Editing an antibody against a Streptomyces helix-turn-helix protein

The target, a Streptomyces helix-turn-helix domain-containing protein (possibly just one domain): MPTRDSLRPSGGTVCEHRWVSVDGLAEELQIPKSTIYGWKSRGLGPRWTRVGKHLRARRSDVDTWLNSLTRGAAR

The starting antibody Fv: VH: QVQLVQSGAEVKKPGSSVKVSCKASGYIFALYAMSWVRQAPGQGLEYLGYINTLYGELNYNDKFKGRVTITADKSTSTAYMELSSLRSEDTAVYYCARGDDSDRPADPKVWGQGTMVTVSS VL: DVVMTQSPLSLPVTLGQPASISCRSSQSLVNSNGDTLLYWFQQRPGQSPRRLIYKASNRASGVPDRFSGSGSGTDFTLKISRVEAEDVGVYYCMQGIQKSVTFGQGTKLEIK

Modelled complex:
């Protein structure tokens, strides 16, 4: 279950307490959902939590993973 | 903002090799596959191969009989294509292109400026 | 390999008139998700290719609305409703259904 903080209205700095769906991440990165599932099957990508039939990741875990991909690059 | 900048033109002798670089900027390099396409003078576009930049999975056009080697360096956000045993028929402009999928280049939407490789004796 | 066949290969057009380019594939380009993996590129003289249309009918960002793509299965068309001088160049279709993509031969659009 998302934390209580993930229910806050948008309009401030709330992204660290928000849950991200597979659909949401695919839209954010402009990539297919199948690519994200491929990462998960290989043990890559952000940490996912299964809530019923749905996968959710904390915004902070998504950002941590994305930042790890840029640390080895020139920018 | 997304840019692919390729290395400069090369003149090569038959039987030698060429290695073309493609430096990416403006996006997270590891999230998107990089493909290579060439165009001989006055001819159409020909696919060479791609690399998944996250975990290194490769696909090559069999027509080149293993003469093409594609690599990537995540630390410099740079992809490379090496073509060996060069022939005059390999004279072409070589392009890198980035799609919107880490697993395959089904949709190349950003292209490098091209690298002219001339093979002559 | 999927063979992509374009026609015509040369297309002289009067400014302001419509243009139409055909692309035919040797097999269906529809994947299991129902997406049609057909793409159109424009290459202006001396430039790199630029994506015009993705997934048969979607205009890429920054592409004028005078460009449209249509078709299904194996038969596809790129249309330009009113040709402008900047449209001069070579147009390629491409299939993305296989890992090894293939391009049509190209259609050279010229102003007559």
């Amino acid at each position: 279950m998302p934390t209580r903080d993930s229910l806050r209205p948008s309009g401030g700095t709330v992204c660290e307490h928000r849950w991200v769906s597979v659909d949401g991440l695919a839209e954010e990165l402009q990539i297919p959902k199948s690519t994200i599932y491929g990462w998960k099957s290989r043990g890559l990508g952000p940490r996912w939590t299964r809530v019923g039939k749905h996968l959710r990741a904390r915004r902070s875990d998504v950002d941590t993973w994305l930042n790890s991909l840029t640390r080895g690059a020139a920018r | 903002q997304v840019q692919l900048v390729q290395s400069g033109a090369e003149v090569k002798k038959p039987g030698s090799s060429v290695k073309v670089s493609c430096k990416a900027s403006g996006y997270i390099f590891a999230l998107y596959a990089m493909s290579w396409v060439r165009q001989a003078p006055g001819q159409g576009l020909e696919y060479l191969g791609y690399i998944n930049t996250l975990y290194g999975e490769l696909n090559y056009n069999d027509k080149f009989k293993g003469r093409v080697t594609i690599t990537a360096d995540k630390s410099t956000s740079t992809a490379y294509m090496e073509l060996s045993s060069l022939r005059s028929e390999d004279t072409a402009v070589y392009y890198c292109a980035r799609g919107d999928d880490s697993d395959r280049p089904a949709d190349p939407k950003v292209w490098g400026q091209g690298t002219m490789v001339t093979v002559s004796s | 390999d999927v063979v992509m066949t374009q026609s015509p290969l040369s297309l002289p057009v009067t400014l302001g008139q419509p243009a139409s380019i055909s692309c035919r594939s040797s097999q269906s380009l529809v994947n299991s998700n129902g997406d049609t993996l057909l793409y159109w590129f424009q290459q202006r003289p001396g430039q790199s290719p630029r994506r015009l249309i993705y997934k048969a009918s979607n205009r890429a960002s920054g592409v004028p609305d005078r460009f449209s793509g249509s078709g299904s299965g194996t038969d596809f068309t790129l249309k330009i409703s009113r040709v402008e001088a900047e449209d001069v160049g070579v147009y390629y279709c491409m299939q993305g259904i296989q890992k090894s993509v293939t391009f049509g031969q190209g259609t050279k659009l010229e102003i007559k």

Antibody residues carry H: for heavy chain or L: for light chain, and target residues have no prefix. Numbering runs sequentially along each chain. All structures and binding effects here are computed, and only experiments could confirm them.

The site is a largely helical, hydrophobic surface including L29, I31, W39, L44, W65, L66 and L69. In the starting design, CDR-H1 covers much of it, CDR-H2 meets W39, R42 and L44, and CDR-H3 hydrogen-bonds to T35 and W39. The heavy framework reaches the target's tail, which runs from R71 to R75.

1. Q: What do H:D100P and H:S102R do in CDR-H3? A: Predicted binding is greatly reduced. H:D100 only grazes Q30, I31 and P32, while H:S102 hydrogen-bonds to W39. The mutant cannot be placed reliably, so its contacts are unknown. Arginine may be too bulky here, or proline may distort the loop.

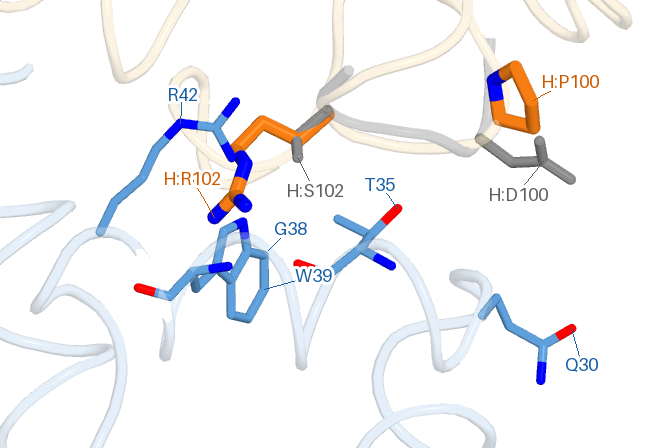
H:S102R and H:D100P are overlaid on the earlier pose near Q30, T35 and W39, with old side chains gray, new ones orange and target residues blue. Each close-up shows one of several predicted models, with close polar atoms joined by dashes; the discussion ignores those that don't recur across predictions.

2. Q: How about H:I28T in CDR-H1 with H:E57D in CDR-H2? A: This is a far poorer predicted binder, with no dependable pose. H:I28 rests against L66, L69 and T70, whereas H:E57 only brushes R42. Threonine's hydroxyl may suit those leucines badly, though neither edit is tested alone.

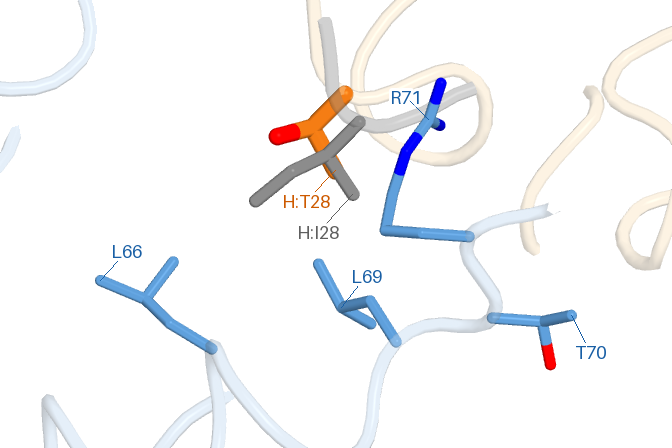
H:I28T is shown beside L66, L69, T70 and R71.

3. Q: What follows from H:L31F and H:Y32N in CDR-H1? A: Predicted affinity is much lower. H:L31 nestles among L29, W39, W65 and L69, and H:Y32 contacts I31 while hydrogen-bonding to the L29 backbone. The mutant's placement is uncertain, but phenylalanine could crowd the pocket, and asparagine offers I31 little nonpolar surface.

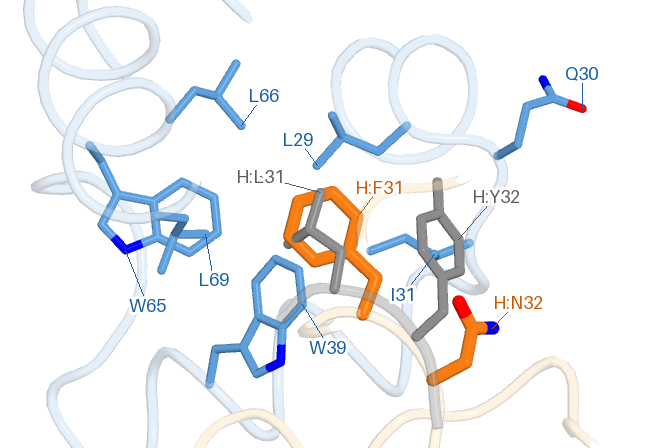
H:L31F and H:Y32N appear with L29, I31, W39, W65 and L69.

4. Q: What about H:T53P in CDR-H2 and H:S102P in CDR-H3? A: Predicted binding is improved, and both edits carry forward. H:P53 lightly touches A74, where threonine had no lasting contact. H:P102 trades serine's hydrogen bond to W39 for packing against T35. The pose shifts: H:Y55 switches its hydrogen bond from R42 to W39 and lies against that ring, while H:Y32 loses its L29 bond and close fit with I31. The prolines may stiffen the loops in a useful shape.

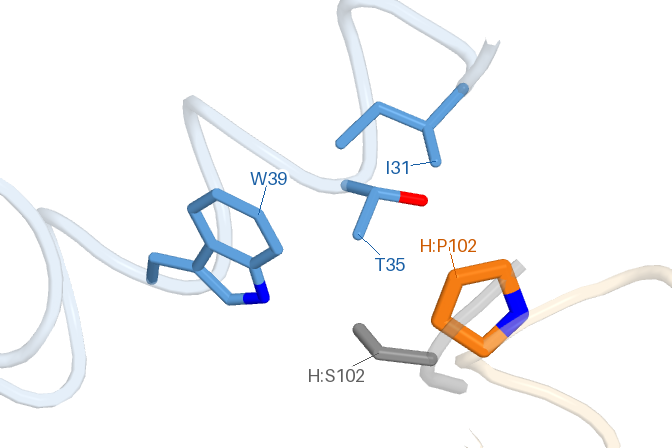
H:S102P is drawn with I31, T35 and W39.

5. Q: What happens with H:Y32F, H:L54Y and H:L58W? A: Predicted affinity is higher, making this the best design so far. H:F32 settles against I31, which tyrosine was only skimming. In CDR-H2, H:Y54 keeps leucine's contacts with W39 and L44, extends to W65 and L69, and hydrogen-bonds to W65 and the G45 backbone. H:W58 lies against R75, as leucine did. A ring tipped with a hydroxyl seems well matched to the pocket around H:Y54, but the edits share the credit.

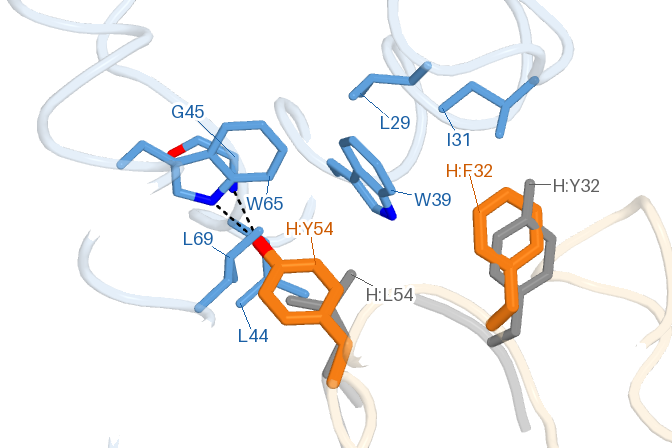
H:L54Y and H:Y32F are shown among I31, W39, L44, G45, W65 and L69.

6. Q: How do H:L31H and H:P53F fare? A: The predicted effect is strongly negative, and no trustworthy pose emerges. Histidine would bring polar atoms into the hydrophobic pocket around H:L31. Replacing H:P53, now snug against A74, adds bulk and removes a backbone constraint. Either could be responsible.

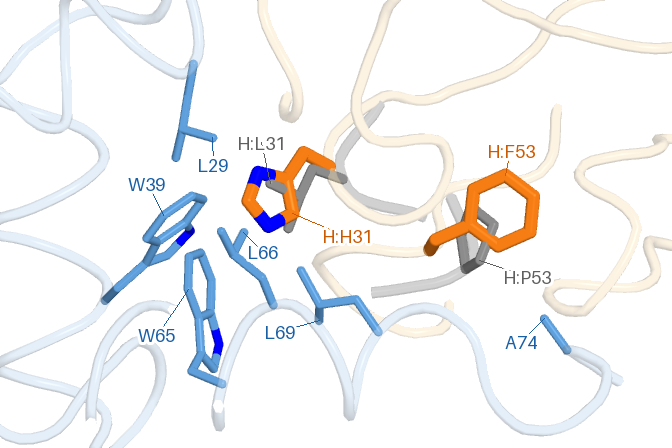
H:L31H and H:P53F are superimposed on the earlier pose near L29, W39, W65, L69 and A74.

7. Q: And H:A30F, H:Y54V and H:Y55L together? A: By the model, this mutant is far less likely to bind, and its position is unresolved. Valine and leucine cannot supply the tyrosines' side-chain hydrogen bonds to G45, W65 and W39, which plausibly matters. Phenylalanine also puts a large ring where H:A30 meets L69.

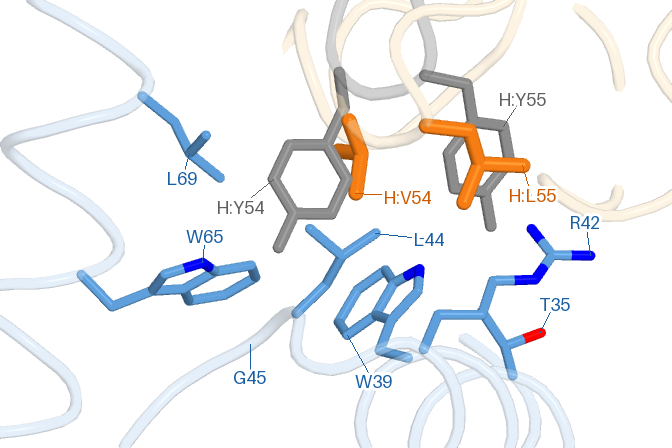
H:Y54V and H:Y55L appear beside W39, R42, L44, G45 and W65.

8. Q: What comes of H:I28V with L:N31D in CDR-L1? A: The mutant is a better predicted binder, and both edits stay. H:I28 leans on L69, whereas the shorter, still nonpolar H:V28 leans on L66. Neither L:N31 nor L:D31 has a persistent target contact, so the contacts leave the gain largely unexplained.

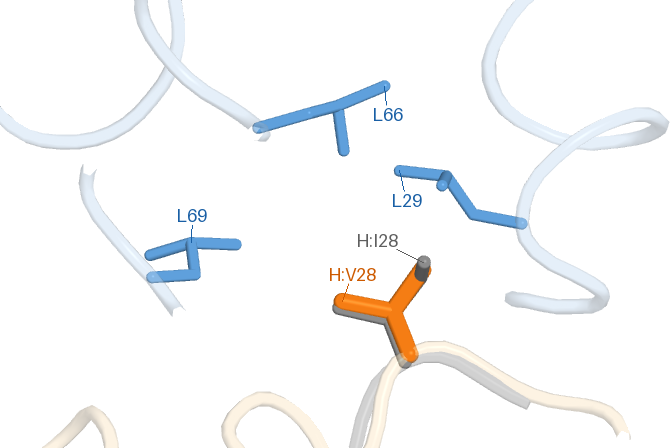
H:I28V is pictured with L29, L66 and L69.

9. Q: What if CDR-H1 takes H:A30V and H:L31W? A: Predicted binding is sharply reduced, with no reliable placement. Both edits enlarge side chains that meet L69. Tryptophan may overfill the space leucine occupies between L29, W39 and W65, consistent with the earlier phenylalanine mutant.

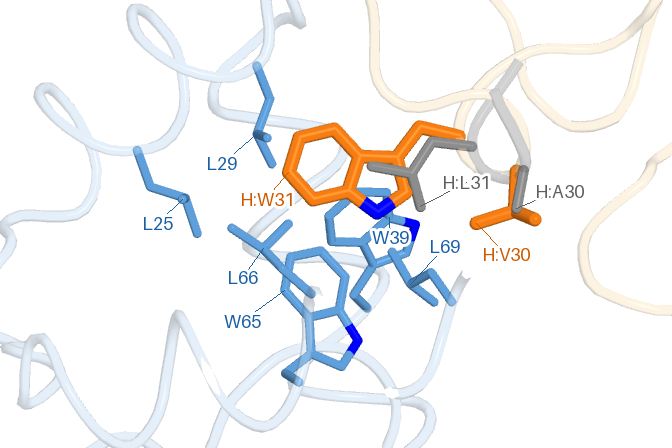
H:L31W and H:A30V are laid over the earlier pose beside L29, W39, W65 and L69.

10. Q: What is the effect of H:Y54I, H:D101V and H:P102S? A: Predicted affinity is far lower. H:I54 retains only W39 from tyrosine's network. H:V101 sits closer against T35 than aspartate did, but H:S102 gives up proline's contacts with I31 and T35, and H:D103 loses its hydrogen bond to T35. The losses across both loops probably outweigh the local gain.

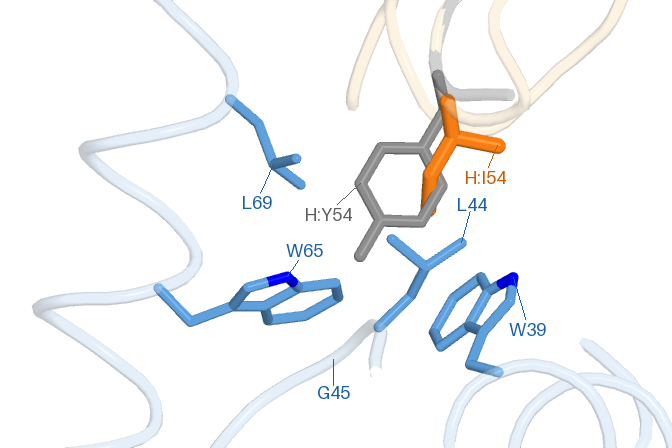
H:Y54I is shown with W39, L44, G45, W65 and L69.

11. Q: Where do H:F32T and H:D101I lead? A: To a much poorer predicted binder. H:T32 loses phenylalanine's contact with I31, presumably because it is too short. H:I101 only grazes P32 and T35, like aspartate. The H:I51 contact with R75 and the H:D103 hydrogen bond to T35 also disappear.

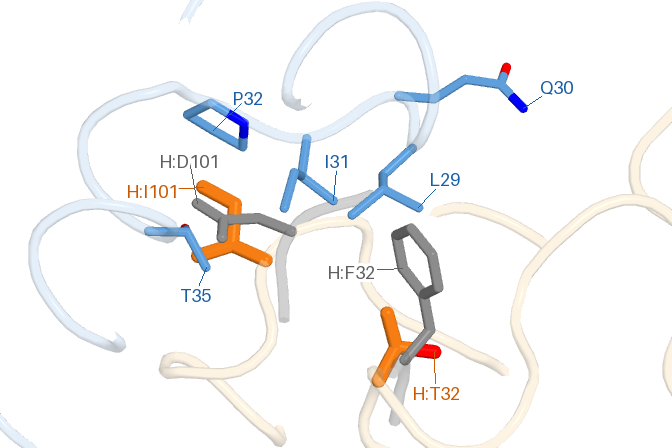
H:F32T and H:D101I are drawn near I31, P32 and T35.

12. Q: How does the combination of H:V28I, H:A30G, H:F32H and H:E57D perform? A: Predicted binding is heavily reduced. H:I28 keeps valine's L66 contact, and H:D57, like glutamate, has no stable partner. Glycine loosens alanine's contact with L69. H:H32 leaves I31 for Q30 and hydrogen-bonds to the L29 backbone. H:R98 gains a hydrogen bond to Q30, while H:K74 loses one to the R71 backbone. The new polar contacts apparently cannot replace the lost hydrophobic packing.

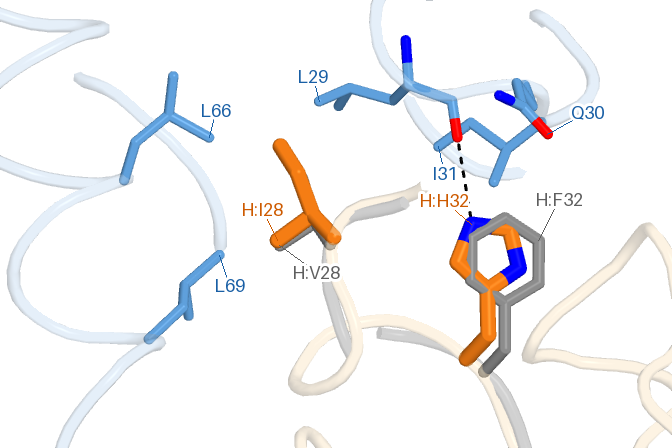
H:F32H and H:V28I appear with L29, Q30, I31, L66 and L69.

13. Q: What do H:N52L, H:R104D, H:A106L and L:N33K bring? A: The predicted effect is positive, and all four join the best design so far. These positions in CDR-H2, CDR-H3 and CDR-L1 make no sustained target contact before or after. Loop shape or charge distribution might contribute, but the contacts offer no explanation.

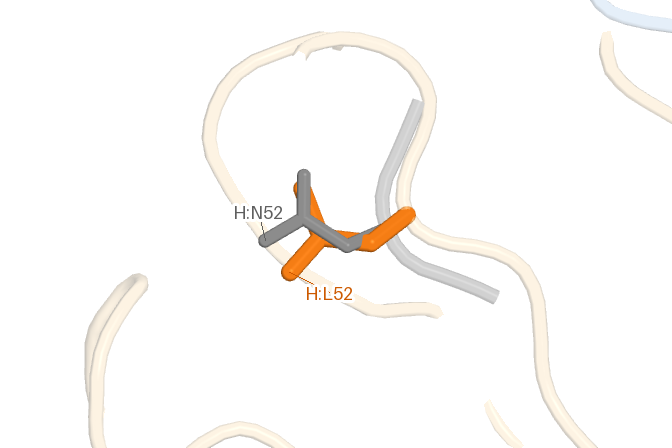
H:N52L is shown with no target residue near enough to draw.

14. Q: What results from H:V28I, H:Y54F, H:W58L and H:P102A? A: The mutant is much less likely to bind, by the model. H:I28 meets L69 more firmly than valine does. H:F54 preserves tyrosine's packing but lacks its hydrogen bonds to G45 and W65. H:L58 lets go of R75, and H:A102 loses proline's contacts with I31, T35 and W39. The missing hydroxyl may matter, though its cost cannot be separated from the other losses.

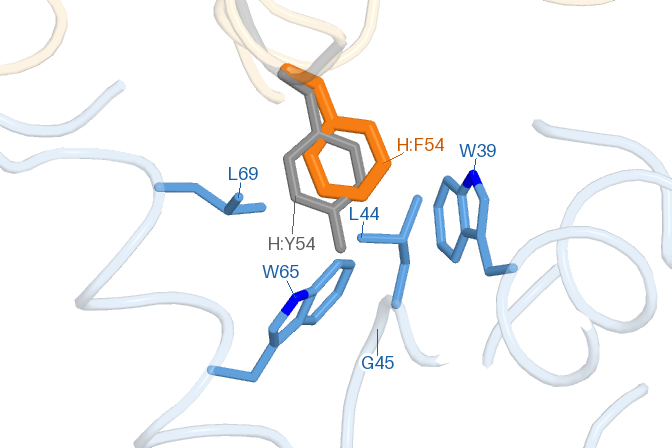
H:Y54F is pictured among W39, L44, G45, W65 and L69.

15. Q: What about H:V28F with H:A30F? A: Predicted affinity is much lower. H:F28 presses against L29 and L66, which valine only brushes, and H:F30 keeps L69 while adding A74. H:D101 also gains a hydrogen bond to T35. However, hydrogen bonds from the H:G26 backbone to Q30 and the H:S75 backbone to T70 vanish, as does H:I51's contact with A74. The rings may prop neighboring parts of the interface apart.

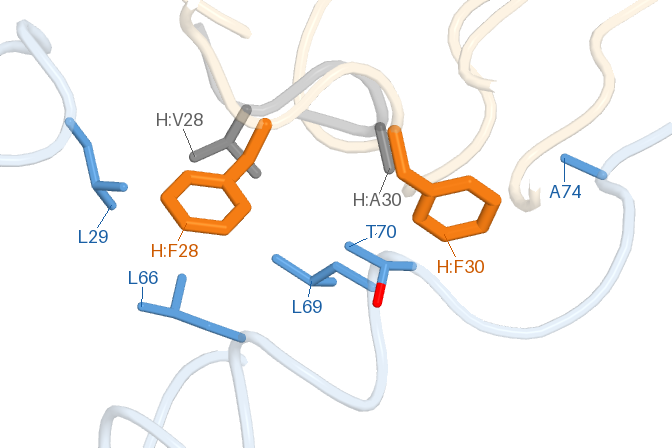
H:V28F and H:A30F are shown beside L29, L66, L69, T70 and A74.

The best design overall is mutant 13, a far better predicted binder than the start, with a confidently modelled interface. It carries H:I28V, H:Y32F, H:N52L, H:T53P, H:L54Y, H:L58W, H:S102P, H:R104D, H:A106L, L:N31D and L:N33K.

Its sequence: VH: QVQLVQSGAEVKKPGSSVKVSCKASGYVFALFAMSWVRQAPGQGLEYLGYILPYYGEWNYNDKFKGRVTITADKSTSTAYMELSSLRSEDTAVYYCARGDDPDDPLDPKVWGQGTMVTVSS VL: DVVMTQSPLSLPVTLGQPASISCRSSQSLVDSKGDTLLYWFQQRPGQSPRRLIYKASNRASGVPDRFSGSGSGTDFTLKISRVEAEDVGVYYCMQGIQKSVTFGQGTKLEIK

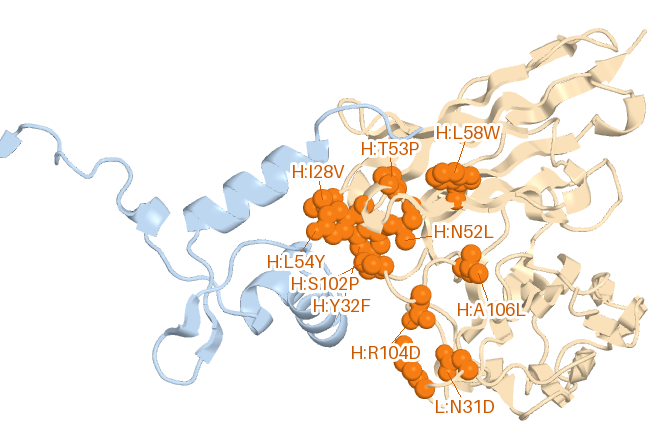
The whole final complex has the target in pale blue, the antibody in pale orange and side chains that differ from the start as orange spheres.

For this target, the predictions favor a closely fitted hydrophobic core supplied by the heavy chain. H:L31 fills the space among L29, W39, W65 and L69, flanked by a small H:A30, a modest nonpolar H:V28 and the nonpolar ring of H:F32 against I31. H:Y54 combines aromatic packing with hydrogen bonds to G45 and W65, and H:Y55 does likewise at W39.

Around that core, they favor compact, rigid prolines: H:P102 against I31, T35 and W39, and H:P53 against A74. H:D103 hydrogen-bonds to T35. The target's tail lies against H:I51 and the broad ring of H:W58, and forms backbone hydrogen bonds with framework residues H:A72, H:K74 and H:S75.

The predictions argue against bulky or polar replacements for H:L31, extra bulk at H:A30, polar replacements for H:F32, and giving up either CDR-H2 tyrosine or H:P102. Each preference is an inference from grouped edits. Together they suggest that new contacts are worth little when they disturb the fit already in place.